Side-chain substitutions in a minibinder against an Asp23/Gls24 family protein

The target was an envelope stress response protein of the Asp23/Gls24 family, or possibly one domain of it. Its site combined a largely hydrophobic helical stretch with neighbouring loops and strands.

Target sequence: MSGSIHITEAALASLIGLTAHEIPGVVGMAPANLKEGLSRVLGRANASDGVVIGKDNGKFTADLYIVAAYGVSIPTVARNITDRVEHVVRTQAGIELAATRVHAVGVQRV

The starting design was a helical minibinder of 93 residues: SLSKKDERKIKKDLAKAYVKMEKKNKGKEFSDKERLELLNEAIDIMAKYGVDEEDLKKLKDLVEKNPEKRKKAVLFVKNMTSLYLFYLEEKNQ

Here is the predicted structure of the unmutated complex.
């Protein structure tokens, strides 16, 4: 990374959400709030759904709300998500996340 | 626009409605009639707190006309219940 790069929270959330979808054992993202949930049921979901970007001492944090596949190790999936997300965000956005937290809010048979 | 406090109250009330129905049903899968009942209550809750009227009209129309889509819509209520329970857990840490 060279020079200064500015990324919007929306772009960062989309990068993280797309990355999380790649992880084996993730069925999809769960809505992170009421607006996302309502939009999903009405057929208007987008790539940033289920990702909440925050700040801690000027550094970005990420909270991911996922639906895990039935029968997977949820702790293992969560670790794989955090490892991959932190790597992708560092290498593709030049950002060191202060925290990455995965919340398994549902389980679904695939 | 909807405040964080009002959104939390909506999620709390949705969670109460969902848990009440789940207990009444002893954890068994909801019937289409039970799904519609829960969804009508959910719509009333959201309307009470000023959630976008046009979205609520679309939701109401969708679930009334399409029994096959009620299961997906109930998942919305279940997801909001999970978010509220997660909030309570986080607050206690």
């Amino acid at each position: 990374m060279s020079g200064s790069i500015h990324i919007t929270e929306a772009a960062l959330a989309s990068l993280i959400g797309l990355t999380a979808h790649e992880i084996p054992g993730v069925v999809g993202m769960a809505p992170a709030n009421l607006k996302e949930g309502l939009s999903r049921v009405l057929g208007r979901a987008n790539a940033s759904d289920g990702v909440v970007i925050g700040k801690d001492n000027g550094k970005f944090t990420a909270d991911l709300y996922i639906v895990a596949a039935y029968g997977v190790s949820i702790p293992t999936v969560a670790r794989n998500i955090t490892d991959r997300v932190e790597h992708v965000v560092r290498t593709q956005a030049g950002i060191e996340l202060a925290a990455t937290r995965v919340h398994a809010v549902g389980v679904q048979r695939v | 626009s909807l405040s964080k406090k009002d959104e939390r109250k909506i999620k709390k009330d949705l969670a109460k409605a969902y848990v009440k129905m789940e207990k009444k049903n002893k954890g068994k899968e909801f019937s289409d009639k039970e799904r519609l009942e829960l969804l009508n209550e959910a719509i009333d809750i959201m309307a009470k707190y000023g959630v976008d009227e046009e979205d609520l009209k679309k939701l109401k129309d969708l679930v009334e006309k399409n029994p096959e889509k009620r299961k997906k819509a109930v998942l919305f209520v279940k997801n909001m219940t999970s978010l509220y329970l997660f909030y309570l857990e986080e607050k206690n840490q």

Every structure and every effect on binding described here came from computer prediction, and none was measured.

On the target, Leu34, Gly37, Leu38, Arg40, Val41 and Leu42 formed the helical part of the site. Tyr65, Val67, His103 and Ala104 lay in strands, and Pro31, Ala32, Asn33, Arg44 and Val105 in loops. The binder met this surface mainly with helices 1, 3 and 4. All substitutions were made in the binder, and each round was compared with the parent sequence, meaning the best design up to that point.

Round 1 tested L14N in helix 1, where leucine only grazed the target's Leu34. This was predicted to be severely damaging, and the variant could not be placed reliably on the target. So faint a contact hardly explained the result. Leu14 may have supported the binder's own helical packing, a job poorly suited to polar asparagine.

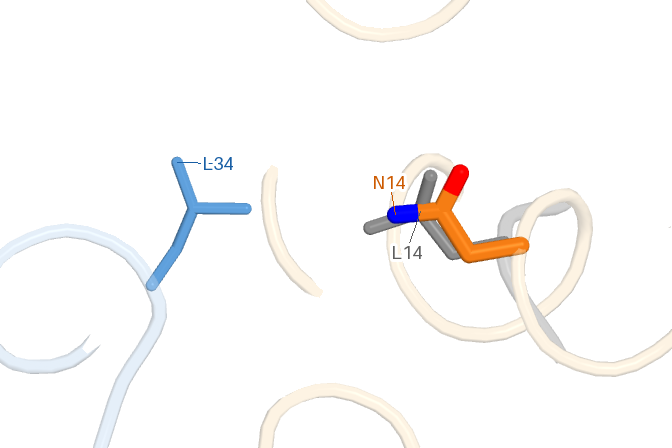
L14N near target Leu34, with the variant laid onto the earlier design's pose, the old side chain in gray, the new one in orange and target residues in blue. Throughout, dashed lines are the polar contacts of just the one model drawn; some don't hold up in repeat predictions, and the text doesn't count them.

Round 2 combined I10N and F76Y. Ile10 in helix 1 rested against the target's Leu34, while Phe76 in helix 4 covered its Leu34, Gly37 and Leu38. The pair was predicted to be highly damaging and left the binding mode uncertain. Both substitutions brought polar groups to a greasy patch, where burying them would probably be costly, though either could have been responsible.

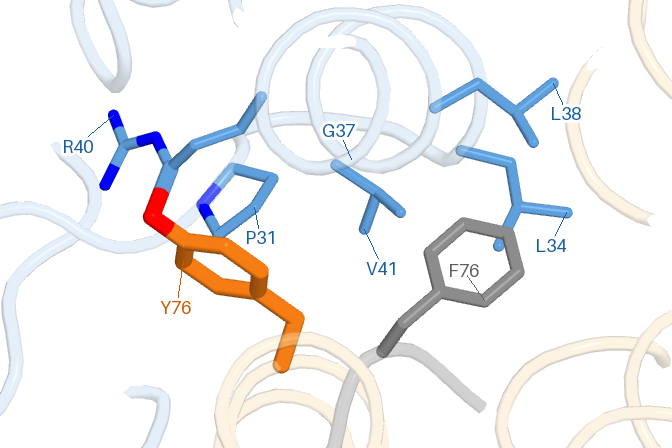
F76Y with target Pro31, Leu34, Gly37, Leu38, Arg40 and Val41.

In round 3, M80F replaced a helix 4 methionine that lay against the target's Pro31, Asn33 and Leu34. It was predicted to be tolerated, with no real gain, and the parent sequence stayed. Phenylalanine kept the same partners. Elsewhere, binder Leu2, Glu7 and Phe76 gained contacts with target Leu34, Asn33 and Pro31 respectively, while binder Asn79 lost Pro31 and Leu83 lost Ala32 and Asn33. The ring apparently fitted through a rearrangement whose gains and losses cancelled.

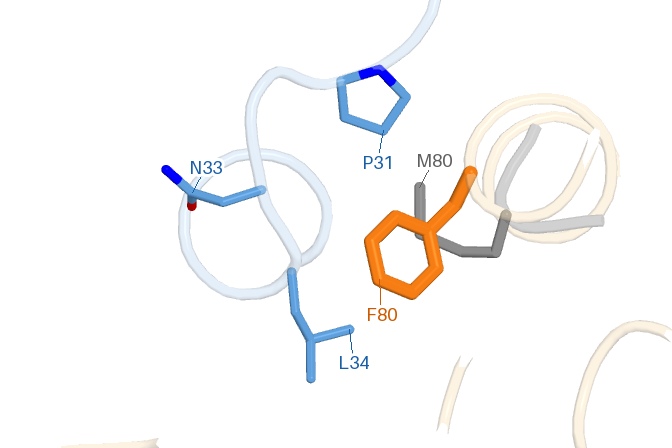
M80F with target Pro31, Asn33 and Leu34, the old binder laid onto the new pose.

Round 4 tried I10K and F76V, again replacing the isoleucine on target Leu34 and the ring over Leu34, Gly37 and Leu38. These were predicted to be very damaging, and no dependable complex emerged. Lysine put a charge beside a hydrophobic residue, and valine was probably too short to fill the space above the glycine. Their effects could not be separated.

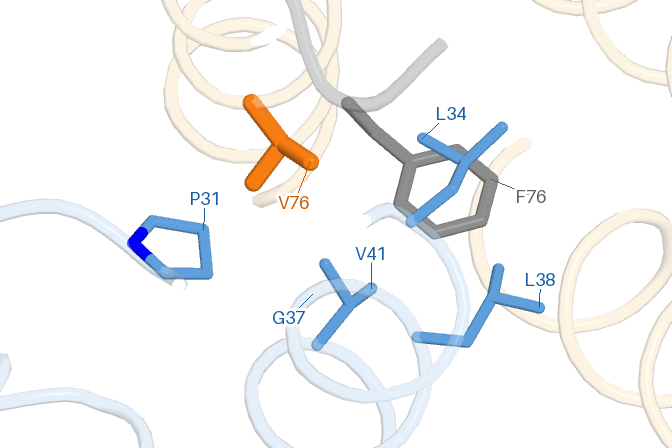
F76V with target Pro31, Leu34, Gly37, Leu38 and Val41.

V51F and A73S followed in round 5. Val51, in a binder loop, brushed the target's Leu34 and Leu38, and Ala73 in helix 4 lightly touched its Val41. Together they were predicted to be severely damaging, with no convincing placement on the target. The original contacts offered little explanation, although a bulky ring or a new hydroxyl might have disturbed the binder's own packing.

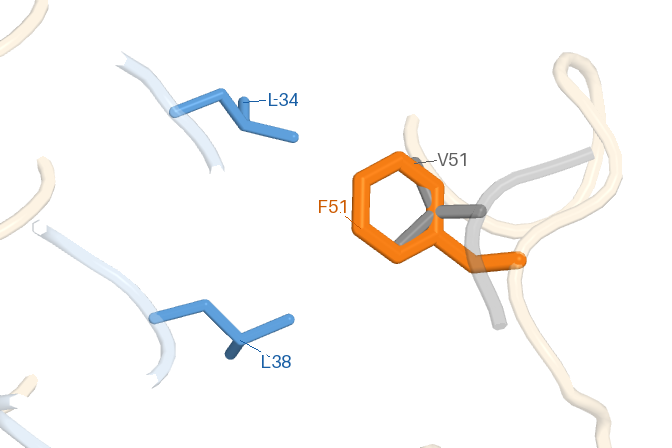
V51F near target Leu34 and Leu38, with the variant laid onto the earlier design's pose.

Round 6 introduced K72H and F76H in helix 4. Lys72 just reached the target's Arg40 and Val41, and Phe76 lay across the Leu34, Gly37 and Leu38 patch. The combination was predicted to be strongly damaging, and the pose became unreliable. Histidine retained a ring at position 76, but a smaller, more polar one that may have suited the leucines poorly. K72H could also have contributed.

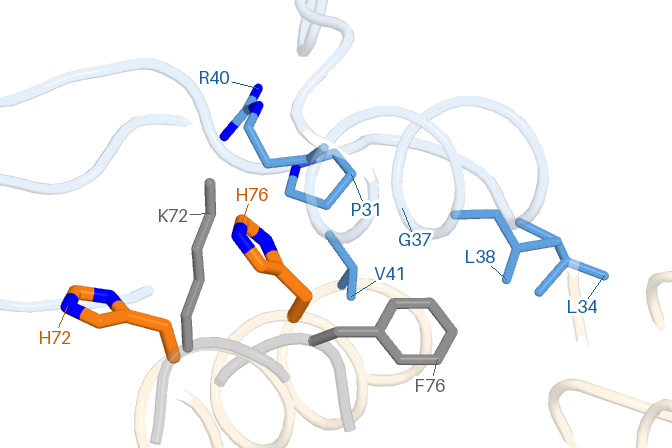
F76H and K72H with target Pro31, Leu34, Gly37, Leu38, Arg40 and Val41.

Round 7 moved to helix 3 with D55N and L59I. Asp55 formed a salt bridge with the target's Arg44 and touched its Leu38 and Leu42, while Leu59 leaned on its Val41. Although both changes looked conservative, they were predicted to be highly damaging, and the model could not settle on a complex. Asparagine lacked the charge for the salt bridge, and isoleucine, branched close to the backbone, may have fitted the helix less well.

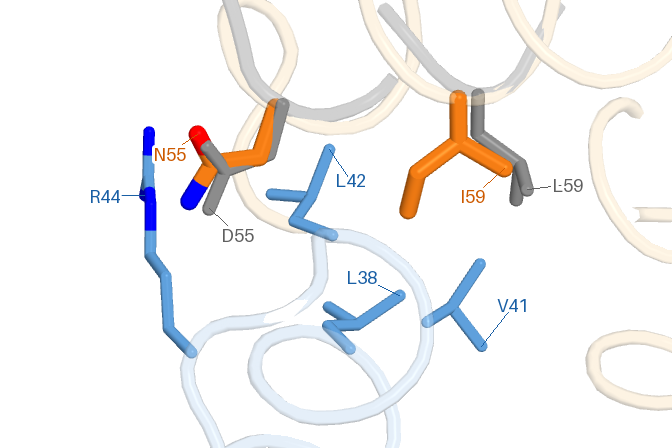
L59I and D55N with target Leu38, Val41, Leu42 and Arg44.

For round 8 the substitutions were M80N and F86I, both in helix 4. Met80 contacted target Pro31, Asn33 and Leu34, and Phe86 sat against target Tyr65 and His103. The pair was predicted to be damaging, though less so than the earlier setbacks, and again gave no trustworthy pose. Since phenylalanine had been accepted at position 80, the loss of hydrophobic bulk there was a plausible cause, but isoleucine at 86 might have shared the blame.

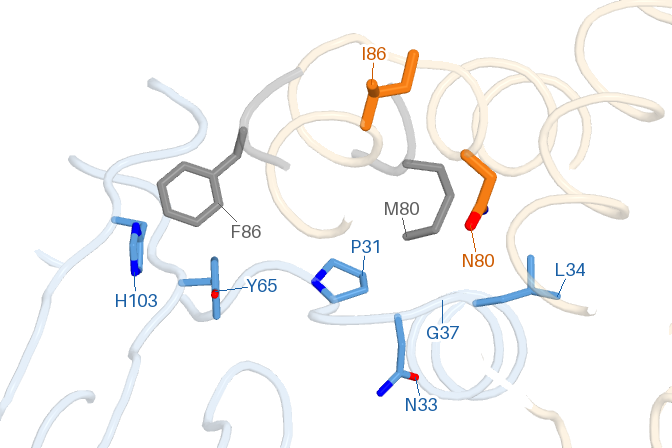
M80N and F86I with target Pro31, Asn33, Leu34, Gly37, Tyr65 and His103.

Round 9 paired L2Y, in the binder's N-terminal loop, with M46K in helix 2. Both original residues made only glancing contact with the target's Leu34. The changes were predicted to be severely damaging, leaving the docking unresolved. The contacts did not account for this, though a charge at a possibly buried position 46 could have unsettled the fold.

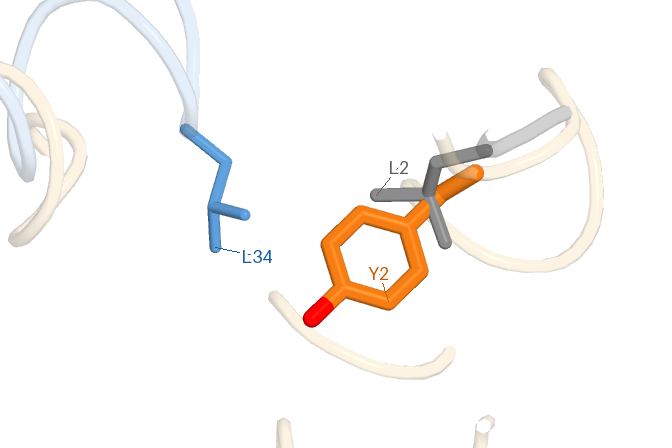
L2Y near target Leu34, with the variant laid onto the earlier design's pose.

E7S and A73W made up round 10. Glu7 in helix 1 lay against the target's Leu34 and hydrogen-bonded to its backbone, while Ala73 skimmed its Val41. This variant was predicted to be very damaging and had no credible bound arrangement. Serine was probably too short to keep the hydrogen bond, and tryptophan may have been too large for the alanine's space.

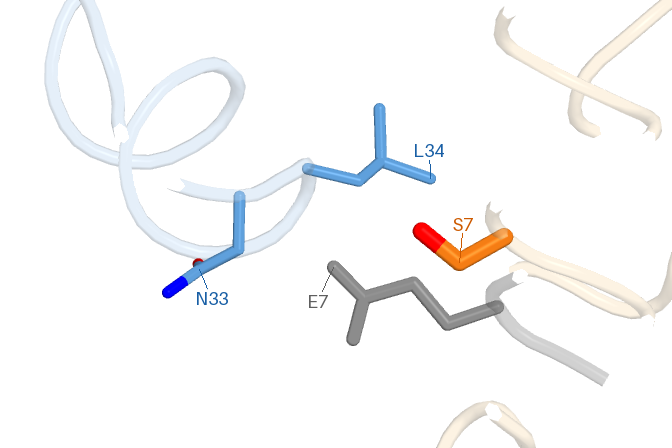
E7S with target Asn33 and Leu34.

Round 11 combined L62K and S82A. Leu62 in helix 3 had marginal contact with the target's Val41, and Ser82 in helix 4 hydrogen-bonded to the backbone of its Val105. The pair was predicted to be advantageous, and both entered the parent sequence. Lys62 now rested on target Leu42 and Ala82 only brushed Val105, while binder Asp55 lost target Leu38 and binder Phe86 lost target Tyr65. Lysine's long hydrocarbon stem may have covered the leucine while leaving its charge in solvent, and alanine may have steadied the helix. Neither could be credited alone, but the serine's hydrogen bond appeared dispensable.

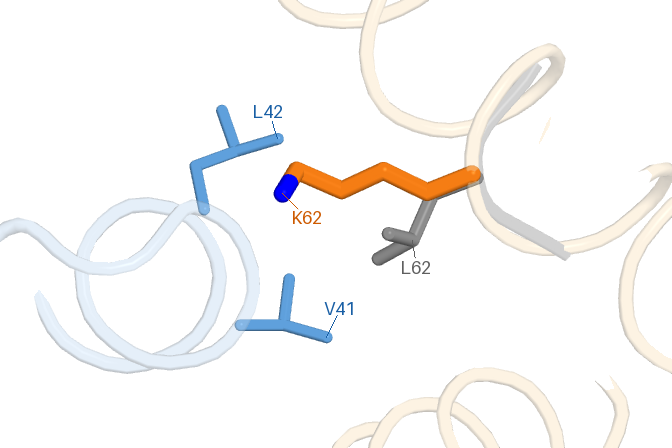
L62K with target Val41 and Leu42.

Round 12 tested L2F and F76V on this new parent sequence. Leu2 was at the fringe of target Leu34, and Phe76 still spanned Leu34, Gly37 and Leu38. They were predicted to be strongly damaging, with no reliable pose. Every variant lacking Phe76 had fared badly, which suggested that its large nonpolar ring mattered, although each had carried a second substitution.

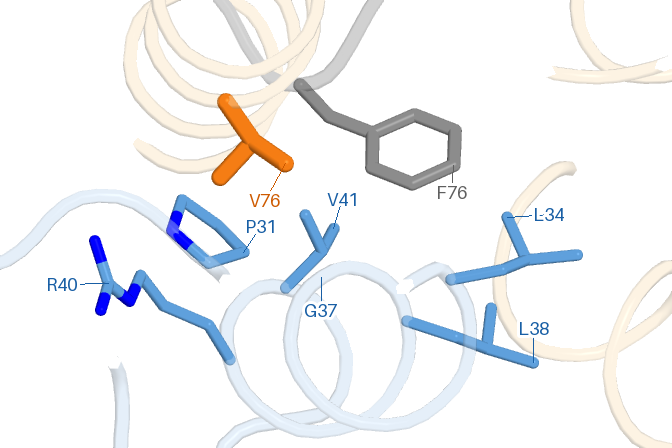
F76V with target Pro31, Leu34, Gly37, Leu38, Arg40 and Val41.

In round 13, N79Y replaced a helix 4 asparagine that touched the target's Pro31. This single substitution was predicted to be advantageous and was carried forward. Tyrosine kept Pro31 and also reached target Val67 and Val105. Its broad ring probably covered nonpolar surface that asparagine had been too short to reach, linking the proline's loop to the strand region.

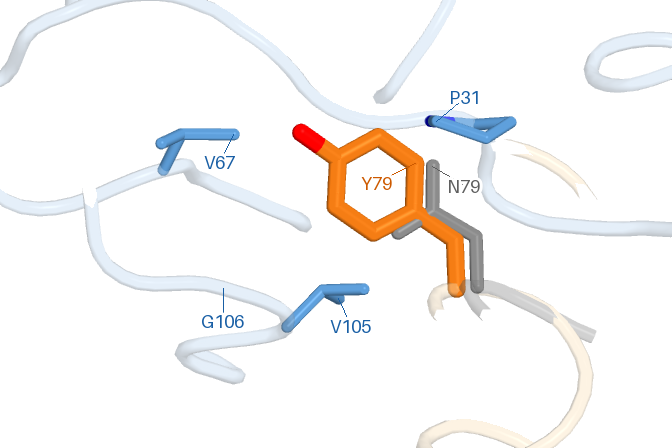
N79Y with target Pro31, Val67, Val105 and Gly106.

Round 14 brought L2M and F86L. Leu2 still only grazed target Leu34, and Phe86 by then lay against target His103, Ala104 and Val105. Predicted to be advantageous, the pair joined the parent sequence. Met2 settled onto Leu34, whereas Leu86 kept only light contact with the phenylalanine's partners. Flexible methionine may have adapted to Leu34 better than leucine or the rings tried there, and unlike isoleucine, leucine at 86 is well suited to a helix. Which change helped remained open.

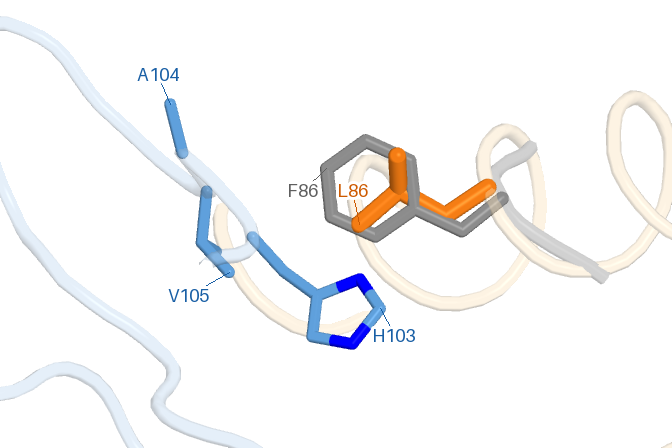
F86L with target His103, Ala104 and Val105.

Round 15 tried K5E and K11L, replacing helix 1 lysines that had no persistent contact with the target. They were predicted to be tolerated but no better, and were not kept. Glu5 stayed clear of the target, Leu11 brushed its Leu34, and binder Leu86 picked up target Tyr65. Both substituted positions were probably too peripheral to matter much.

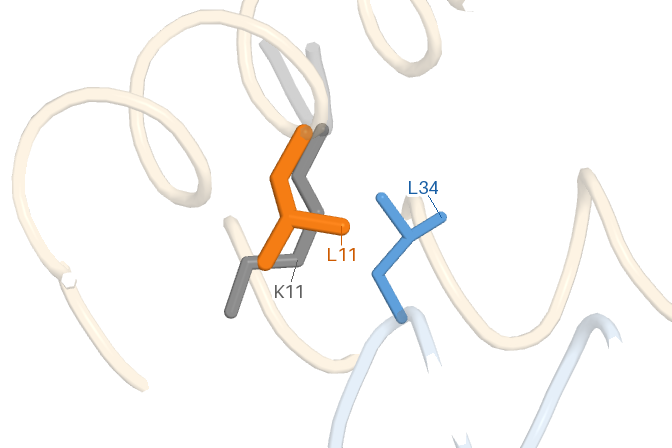
K11L near target Leu34.

Round 16 combined K26R and K58R. Lys26, in a binder loop, made no lasting target contact, while Lys58 in helix 3 sat near the target's similarly charged Arg44. The substitutions were predicted to be tolerated, leaving the parent sequence unchanged. Arg26 remained off the interface, and Arg58 presumably preserved any repulsion from Arg44.

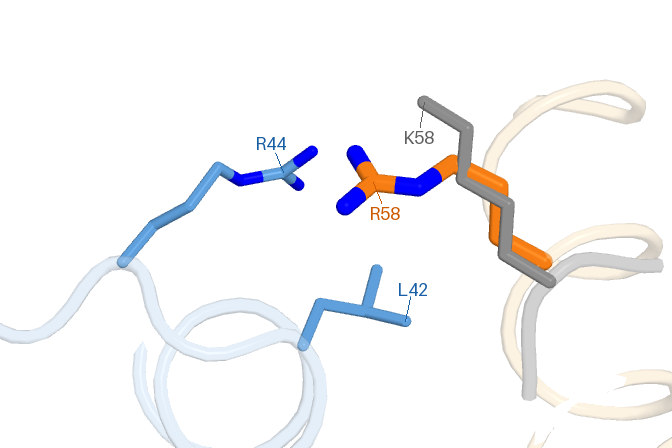
K58R with target Leu42 and Arg44.

Round 17 tested K58R alone, on the same lysine beside target Arg44. It too was predicted to be tolerated without benefit and was not adopted. Arginine still placed one positive charge next to another, which likely explained why little changed.

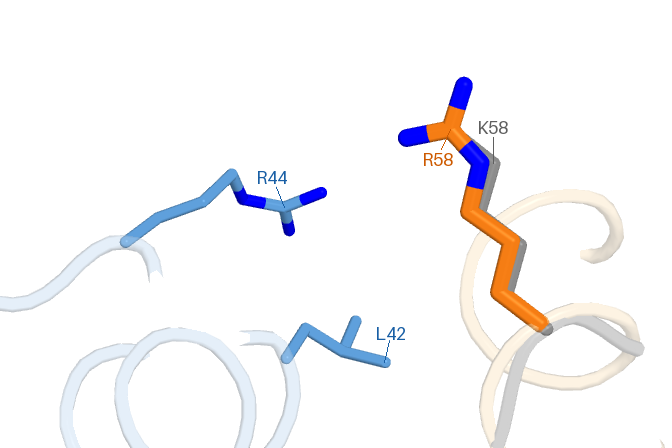
K58R on its own, with target Leu42 and Arg44.

The best design overall was therefore the parent sequence from round 14, carrying L2M, L62K, N79Y, S82A and F86L. It was predicted to be far better than the start, with a confidently modelled interface.

Final sequence: SMSKKDERKIKKDLAKAYVKMEKKNKGKEFSDKERLELLNEAIDIMAKYGVDEEDLKKLKDKVEKNPEKRKKAVLFVKYMTALYLLYLEEKNQ

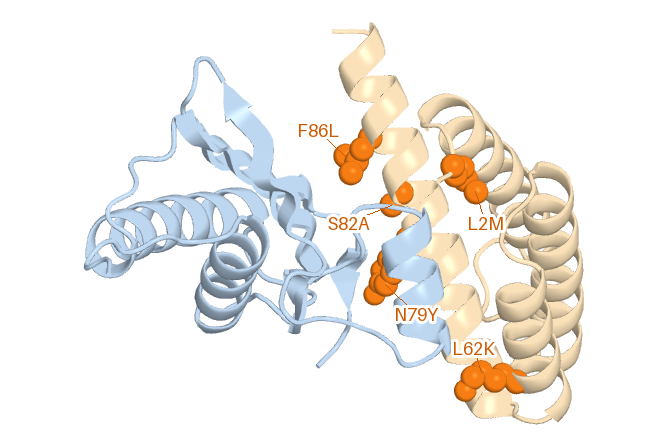
The whole final complex, with the target in pale blue, the binder in pale orange and side chains that differ from the start as orange spheres.

Overall, the predictions favored hydrophobic cover around the target's Leu34, supplied by binder Met2, Ile10, Phe76 and Met80, with Glu7 hydrogen-bonding to its backbone. Phe76 also covered target Gly37, Leu38 and Val41, and position 80 accepted either methionine or phenylalanine. Toward the strands, they favored a large aromatic at binder position 79 across target Pro31, Val67 and Val105, the only gain traced to a single substitution. Beside it, binder Ala82 met target Val105, and Leu83, never varied, met target Ala32, Asn33 and Tyr65. Position 86 did not need a ring. At the other edge, the favored arrangement was an acidic binder residue at 55 facing target Arg44, and a long side chain such as Lys62 against target Leu42.

The predictions disfavored asparagine at binder position 14 and, with less certainty because the changes came in pairs, polar residues at 10 or 80, smaller or more polar residues at 76, and loss of Glu7 or Asp55. They also argued for caution at binder positions 46, 51 and 73, which hardly touched the target but may have held the binder in shape.